Student: The target is a MarR family transcriptional regulator from Modestobacter versicolor. Its site mixes acidic, basic and greasy side chains, so how does a minibinder cover the greasy ones while satisfying the charges?

Target: MSTDELDLVDVLDRFVRLETVLWNALDARLVDASDVTLGRLQTLRVIQRTPDCRVHDVVQQLAITVGGASKAVDRIEAAGLCRRRAHPTDRRSSILEVTPAGERLIADGTALLRAELTRRMGAVLPDGTLREFAAVVDRLLAAHDDIEAGG

Starting binder: MSEEEERMRLTEEDKEEIVRRLRELRALLDDDEVEAKEKLDELIEAVEEGEVNLIQAYIRFDQIERKYAVDDYPEFREVNKLVGELVKARQ

A model of the two together, with the target as the first chain:
């Protein structure tokens, strides 16, 4: 090897491992502080940011199964964090809305996530390195979108 | 095999404990959670056959939990934590 060539499969494996441990660390912290899982919080955030949100939007944005999304929404509704209302033109479809309790949970949970991410990333890496990492992530996501559109 | 790969290799005791817990979790899933059950069965077999090390098992389990939204079950969370702590202890 003329130089030490970068093994992209190994890079992918390490990236997946990093995402896994980071996700679980954040989830554990969130559950400890609020008894709400990170998955539940992310579902609420999709509902909050998606106009006329339906279960299908949760499926698409979180890349989870229809059955999984339906169960997650049911649990969130049972907890009083979101509600369903009738779709104006399709009675089989419901529009999901975050309740005031859900809004408070999103605000508190997001603040906790920001504090943890600052501690785990922001305080570990120099600011310039963190900005470069964010830029690399953005570039790879954009390239993926281009490849899929061109393919 | 790297030193980390060797440290993360599942012993027969690890395999037995992990498989036992995964089967218990499988039994908790509803009749309509067919795909989640199939993925758990695939992971159980991979652990039994020695096809995955501890880190690989952890990652695959976490992916199943999140994709099928079963991470909201306390029992799944307990197993996730157990396996994650085993990985941490062997680093």
């Amino acid at each position: 090897m003329s130089t030490d060539e970068l093994d992209l499969v190994d890079v992918l494996d390490r990236f997946v491992r990093l995402e896994t441990v980071l996700w679980n660390a954040l989830d554990a912290r969130l559950v400890d502080a609020s008894d709400v899982t990170l998955g539940r919080l992310q579902t609420l955030r999709v509902i909050q940011r998606t106009p006329d949100c339906r279960v299908h939007d949760v499926v698409q944005q979180l890349a989870i199964t229809v059955g999984g999304a339906s169960k997650a929404v049911d649990r969130i509704e049972a907890a009083g964090l979101c509600r369903r209302r009738a779709h104006p033109t399709d009675r089989r479809s419901s529009i999901l809305e975050v309740t005031p309790a859900g809004e408070r949970l999103i605000a508190d949970g997001t603040a906790l996530l920001r504090a943890e991410l600052t501690r785990r990333m922001g305080a570990v890496l120099p600011d310039g390195t963190l900005r470069e990492f964010a830029a690399v992530v953005d570039r790879l996501l954009a390239a993926h979108d281009d490849i899929e559109a061109g393919g | 095999m790297s030193e980390e790969e060797e440290r993360m290799r599942l012993t027969e005791e690890d395999k037995e404990e992990i498989v036992r817990r995964l089967r218990e979790l499988r039994a908790l899933l509803d009749d309509d959670e067919v795909e989640a059950k199939e993925k758990l069965d695939e992971l159980i077999e991979a652990v039994e056959e020695g096809e995955v090390n501890l880190i690989q098992a952890y990652i695959r389990f976490d992916q199943i939990e999140r994709k099928y939204a079963v991470d909201d079950y306390p029992e799944f969370r307990e197993v996730n934590k157990l396996v994650g702590e085993l990985v941490k202890a062997r680093q």

Tutor: We can follow it edit by edit, comparing each trial with the working design, the best so far. All structures and binding effects here are computed, not measured, and may be mistaken.

Student: The first trial makes E35->Q and K67->D. Binder E35 grazes target T65, while K67 rests against it and shares a backbone hydrogen bond.

Tutor: The pair is predicted to be harmful. D67 keeps the backbone bond but loses the packing, perhaps because aspartate is too short. Q35 has no lasting contact.

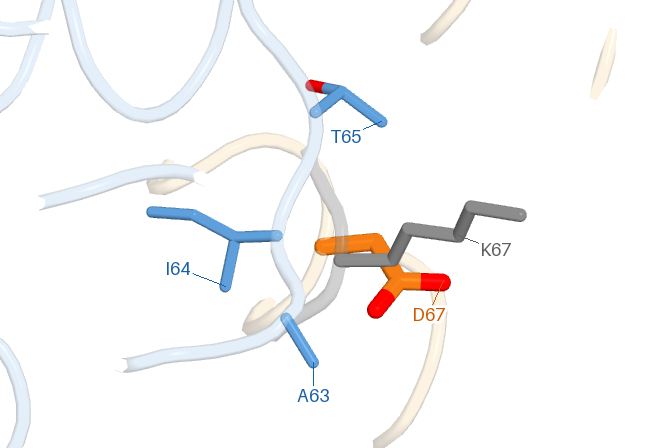
K67->D near target A63, I64 and T65, with old side chains gray, new ones orange and target residues blue. Throughout, dashed lines are the polar contacts of just the one model drawn; some don't hold up in repeat predictions, and the text doesn't count them.

Student: What about R66->S with Y68->F? R66 forms a salt bridge with target E19 and lies against W23; Y68 touches target T65.

Tutor: That is predicted to be very harmful, and no reliable bound arrangement emerges. Serine lacks arginine's charge and reach, a plausible cause, though the missing tyrosine hydroxyl could matter too.

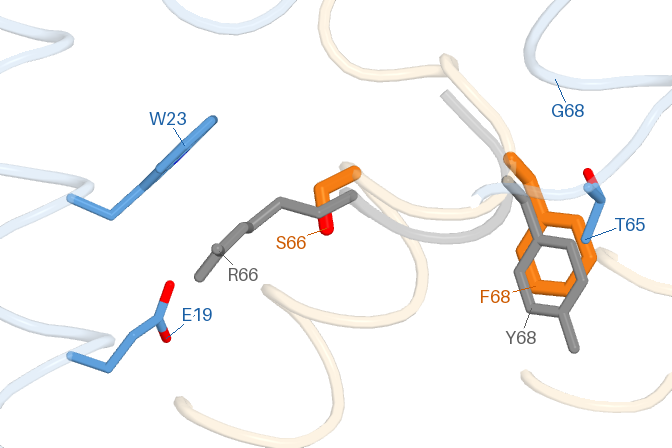
R66->S and Y68->F near target E19, W23, T65 and G68.

Student: Next come D62->T and N80->A. D62 touches target T20, hydrogen-bonds to N24 and sits near E19. N80 brushes target N24.

Tutor: These are predicted to be helpful, and both enter the working design. T62 keeps the T20 and N24 contacts, binder Y58 now also packs against N24, and A80 has no steady partner. Removing a negative charge beside E19 probably helps, but neither edit is tested alone.

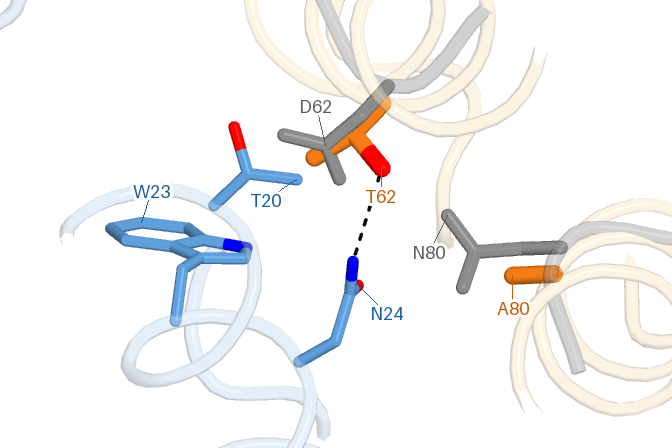
D62->T and N80->A near target T20, W23 and N24.

Student: And T62->K with R66->Y? T62 meets target T20 and N24, and R66 meets E19 and W23.

Tutor: The prediction is very harmful. Y66 reaches target W23, L62 and I64 but cannot form the E19 salt bridge. K62 keeps the N24 bond, yet both it and binder I59 lose T20. The added greasy contacts apparently cannot repay these losses.

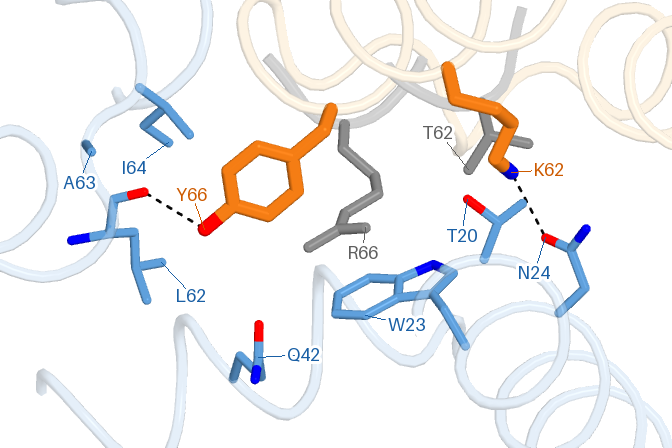
T62->K and R66->Y near target T20, W23, N24, L62 and I64.

Student: Consider D71->H and D72->Q in the binder's loop. D71 hydrogen-bonds to target T37, and D72 pairs with target R40 and R75.

Tutor: Together they are predicted to be harmful. H71 keeps the bond and touches target G39. Q72 still leans on R75, but being uncharged it forfeits both salt bridges, the likely cost.

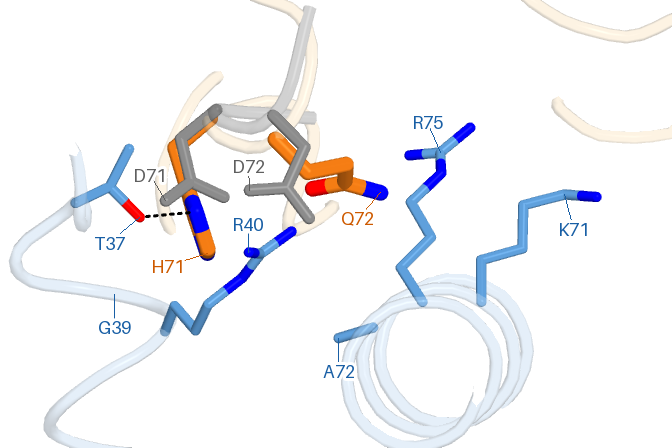
D71->H and D72->Q near target T37, G39, R40 and R75.

Student: How about Y58->E and R66->K? Y58 lies on target T20 and N24, hydrogen-bonding to the latter; R66 holds E19 and W23.

Tutor: They are predicted to be harmless, with no gain, so neither is kept. E58 retains only T20. K66 preserves both of arginine's contacts, and binder T62 gains W23. A loss and a gain might be cancelling.

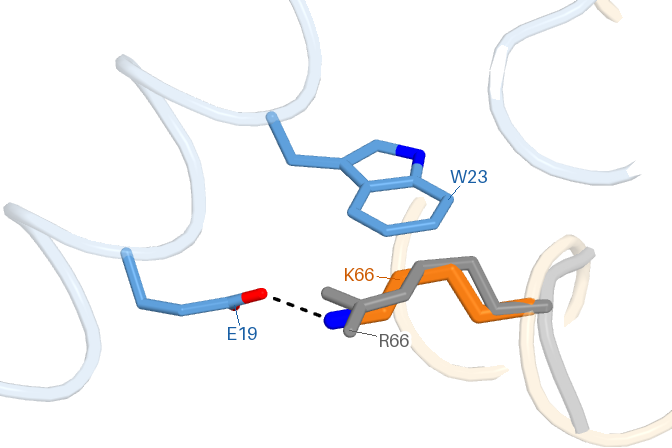
R66->K near target E19 and W23.

Student: Now R66->K, again at target E19 and W23, comes with V87->I. V87 has no steady target contact.

Tutor: This combination is predicted to be helpful, and the working design takes both. K66 keeps its partners, and T62 again reaches W23. Lysine's slimmer tip may allow a closer fit. I87 stays off the interface, but could contribute through the fold.

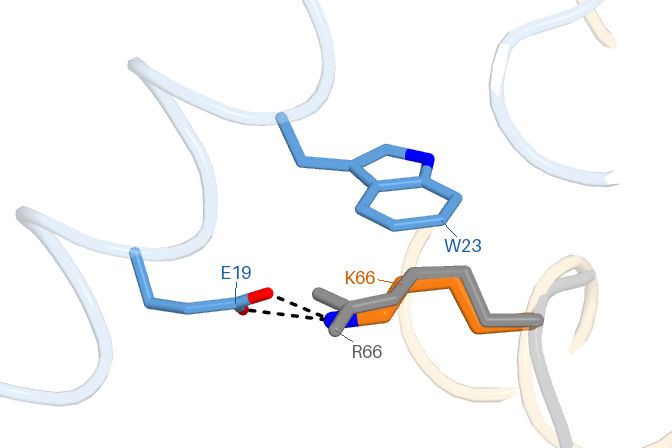
R66->K near target E19 and W23.

Student: What of E48->K and L86->K, where neither old residue holds on to the target?

Tutor: They are predicted to be harmless and are not adopted. Neither lysine finds the target. Elsewhere, target R75 trades a hydrogen bond to the backbone of binder A69 for a salt bridge with binder E33.

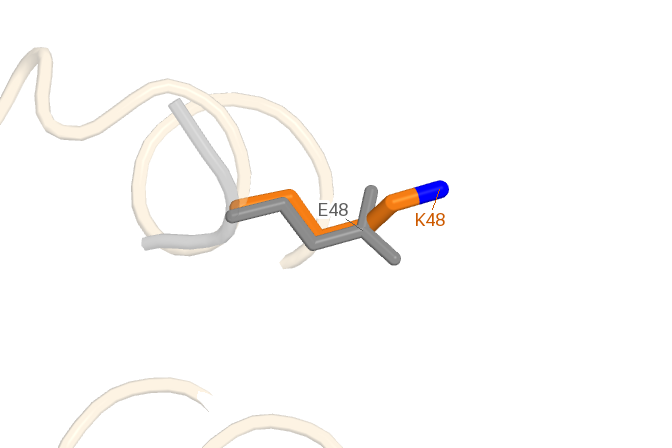
E48->K, with no target residue close enough to draw.

Student: Take E35->Q with D72->E. E35 skims target T65, and D72 bridges R40 and R75.

Tutor: The predicted effect is neutral, so the working design stays. Q35 still skims T65. E72 keeps the R40 salt bridge and packs against R75, suggesting that one bridge can suffice here.

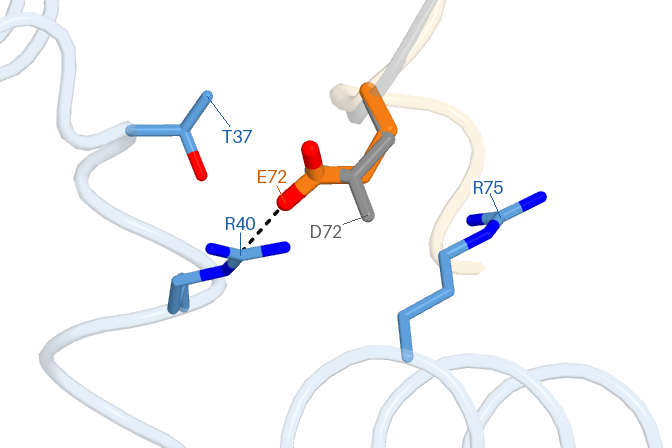
D72->E near target T37, R40 and R75.

Student: Then T62->Y and R77->W? T62 sits among target T20, W23 and N24. R77 pairs with target D27 and touches V31.

Tutor: Those edits are predicted to be severely harmful, leaving no trustworthy model of the complex. Tyrosine may crowd its spot, and tryptophan cannot supply a charge for D27.

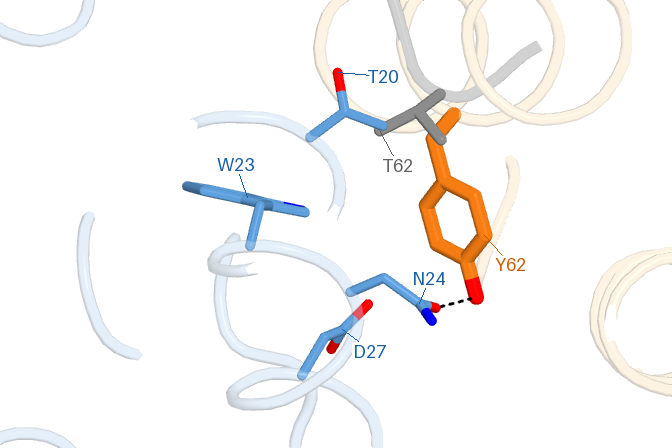
T62->Y near target T20, W23, N24 and D27.

Student: Suppose we make T62->I and K66->A. Both old residues touch target W23; T62 also bonds to N24, and K66 to E19.

Tutor: This is also predicted to be very harmful, with no dependable placement of the binder. Neither new side chain can make those polar bonds, which may explain it.

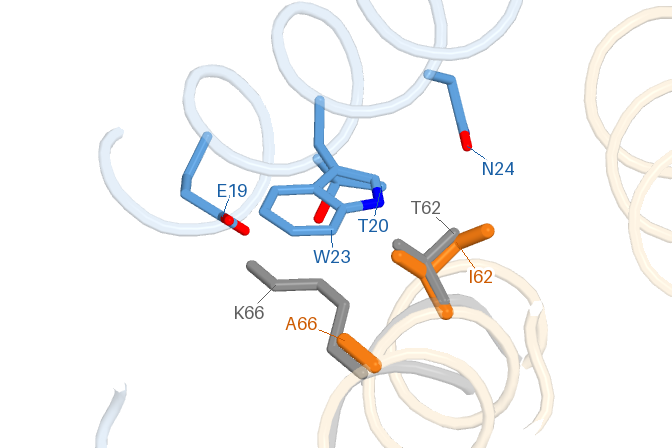
T62->I and K66->A near target E19, T20, W23 and N24.

Student: What happens with I55->L and Y58->R? I55 rests on target R17, and Y58 on T20 and N24.

Tutor: The predictions mark them as strongly harmful. L55 only grazes R17, and R58 only grazes N24. Binder I59 loses V16, and R77 loses its D27 bridge. Since glutamate is tolerated at 58, losing the ring seems an incomplete explanation; the new charge or leucine's shape may unsettle the fit.

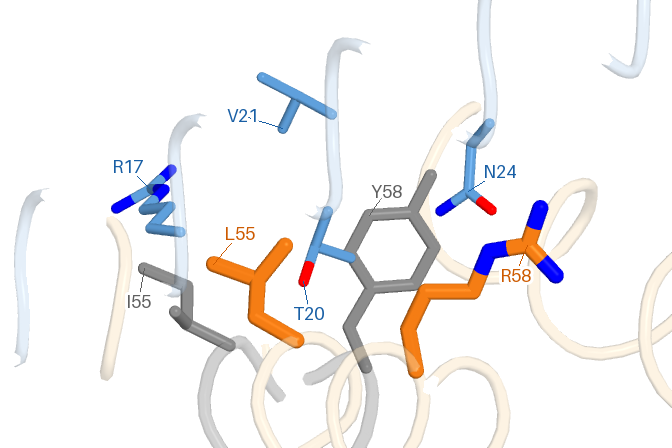
I55->L and Y58->R near target R17, T20, V21 and N24.

Student: Another trial pairs T62->N with A89->R. T62 contacts target T20, W23 and N24, while A89 has no steady partner.

Tutor: It is predicted to be harmful. N62 keeps only T20, binder Y58 loses its packing on N24, and R89 stays off the interface. Being small and polar is probably not enough at 62.

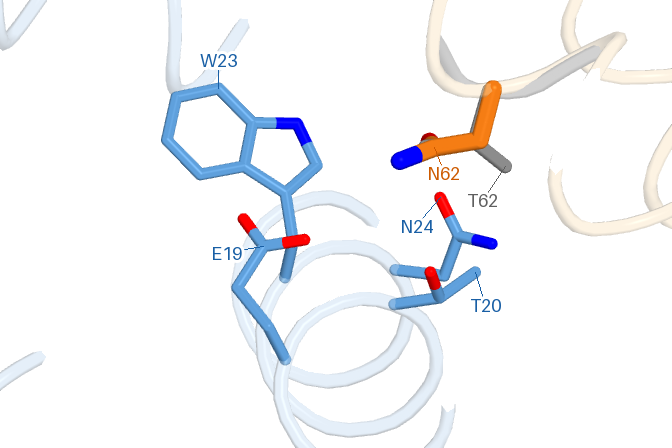
T62->N near target E19, T20, W23 and N24.

Student: And K66->F with R77->S? The old residues pair with target E19 and D27, and touch W23 and V31, respectively.

Tutor: Very harmful is the prediction. F66 lies against target W23 and I64, while S77 hardly reaches D27. Both salt bridges vanish, which likely outweighs the ring's packing.

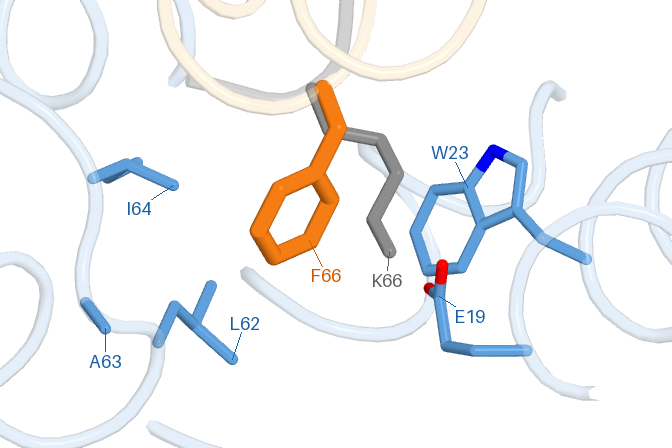
K66->F near target E19, W23, L62, A63 and I64.

Student: What about A69->Q and D71->I? A69 touches target G68, and its backbone bonds to R75. D71 hydrogen-bonds to target T37.

Tutor: They are predicted to be highly harmful. Q69 adds contacts with target I64 and A72, but I71 lies against D27 and T37 without the hydrogen bond, and binder R77 loses its D27 bridge. Greasy bulk beside that acid may disrupt the pairing.

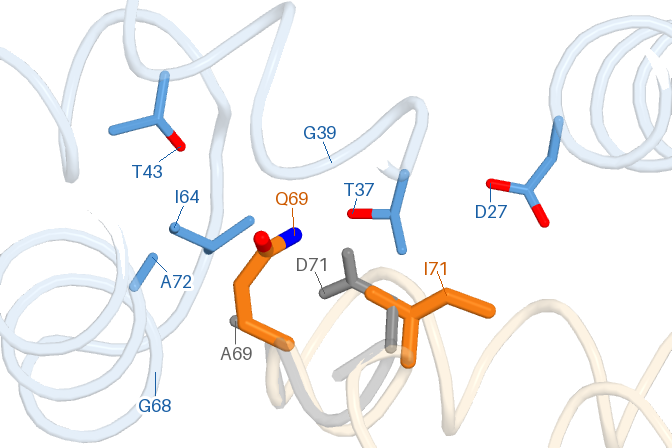
A69->Q and D71->I near target D27, T37, I64, G68 and A72.

Student: Consider I59->V and D72->E. I59 covers target V16, R17 and T20; D72 engages R40 and R75.

Tutor: These are predicted to be harmless, and are not carried forward. V59 gives up R17 but still covers V16 and T20, while E72 retains the R40 bridge. That seems to be enough.

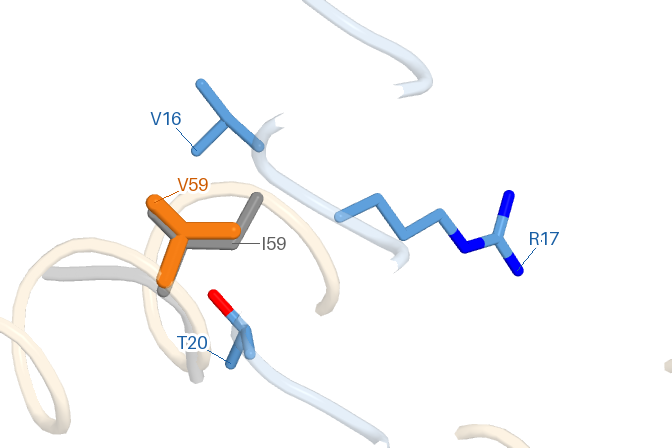
I59->V near target V16, R17 and T20.

Student: How do Q63->V and A69->V fare? Q63 brushes target V16, and A69 meets G68 and R75.

Tutor: The two are predicted to be harmful. V63 has no steady contact. V69 adds target I64 but loses the backbone bond to R75, and binder D71 ends up near the like-charged target D27. Extra bulk may shift the loop.

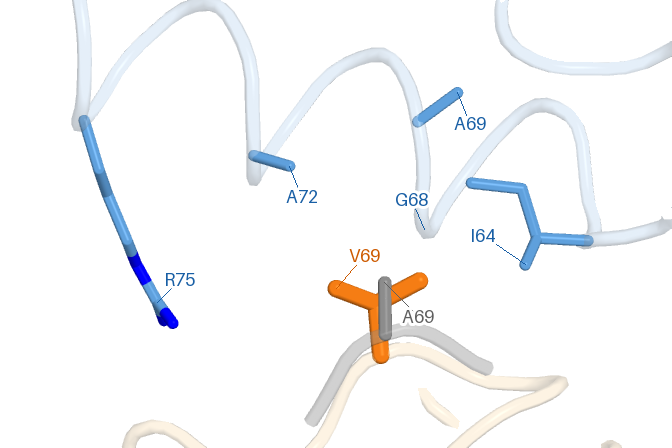
A69->V near target I64, G68, A69, A72 and R75.

Student: Which design comes out best?

Tutor: The one carrying D62->T, N80->A, R66->K and V87->I. It is predicted to bind better than the start, with a confidently modelled interface.

Final binder: MSEEEERMRLTEEDKEEIVRRLRELRALLDDDEVEAKEKLDELIEAVEEGEVNLIQAYIRFTQIEKKYAVDDYPEFREVAKLVGELIKARQ

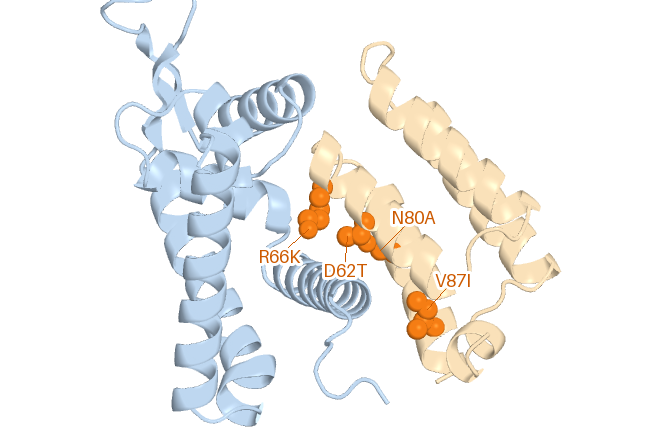
The final complex, with the target pale blue, the binder pale orange and side chains that differ from the start as orange spheres.

Student: So what does this target want from a binder?

Tutor: The predictions favor a snug helix over target V16, T20, W23 and N24, flanked by matched charges. On the binder, that means a branched greasy residue at 59, threonine at 62, and a long positive side chain at 66 for target E19 and W23. They also favor arginine at 77 for target D27, a hydrogen-bonding group at 71 for T37, and an acid at 72 for R40. The best design keeps I55, Y58 and K67 for packing.

Designs fare worse when they trade salt bridges for greasy contacts, enlarge 62 or 69, or put an acid at 62 beside target E19. Because the edits come in pairs, each single-position preference remains an inference.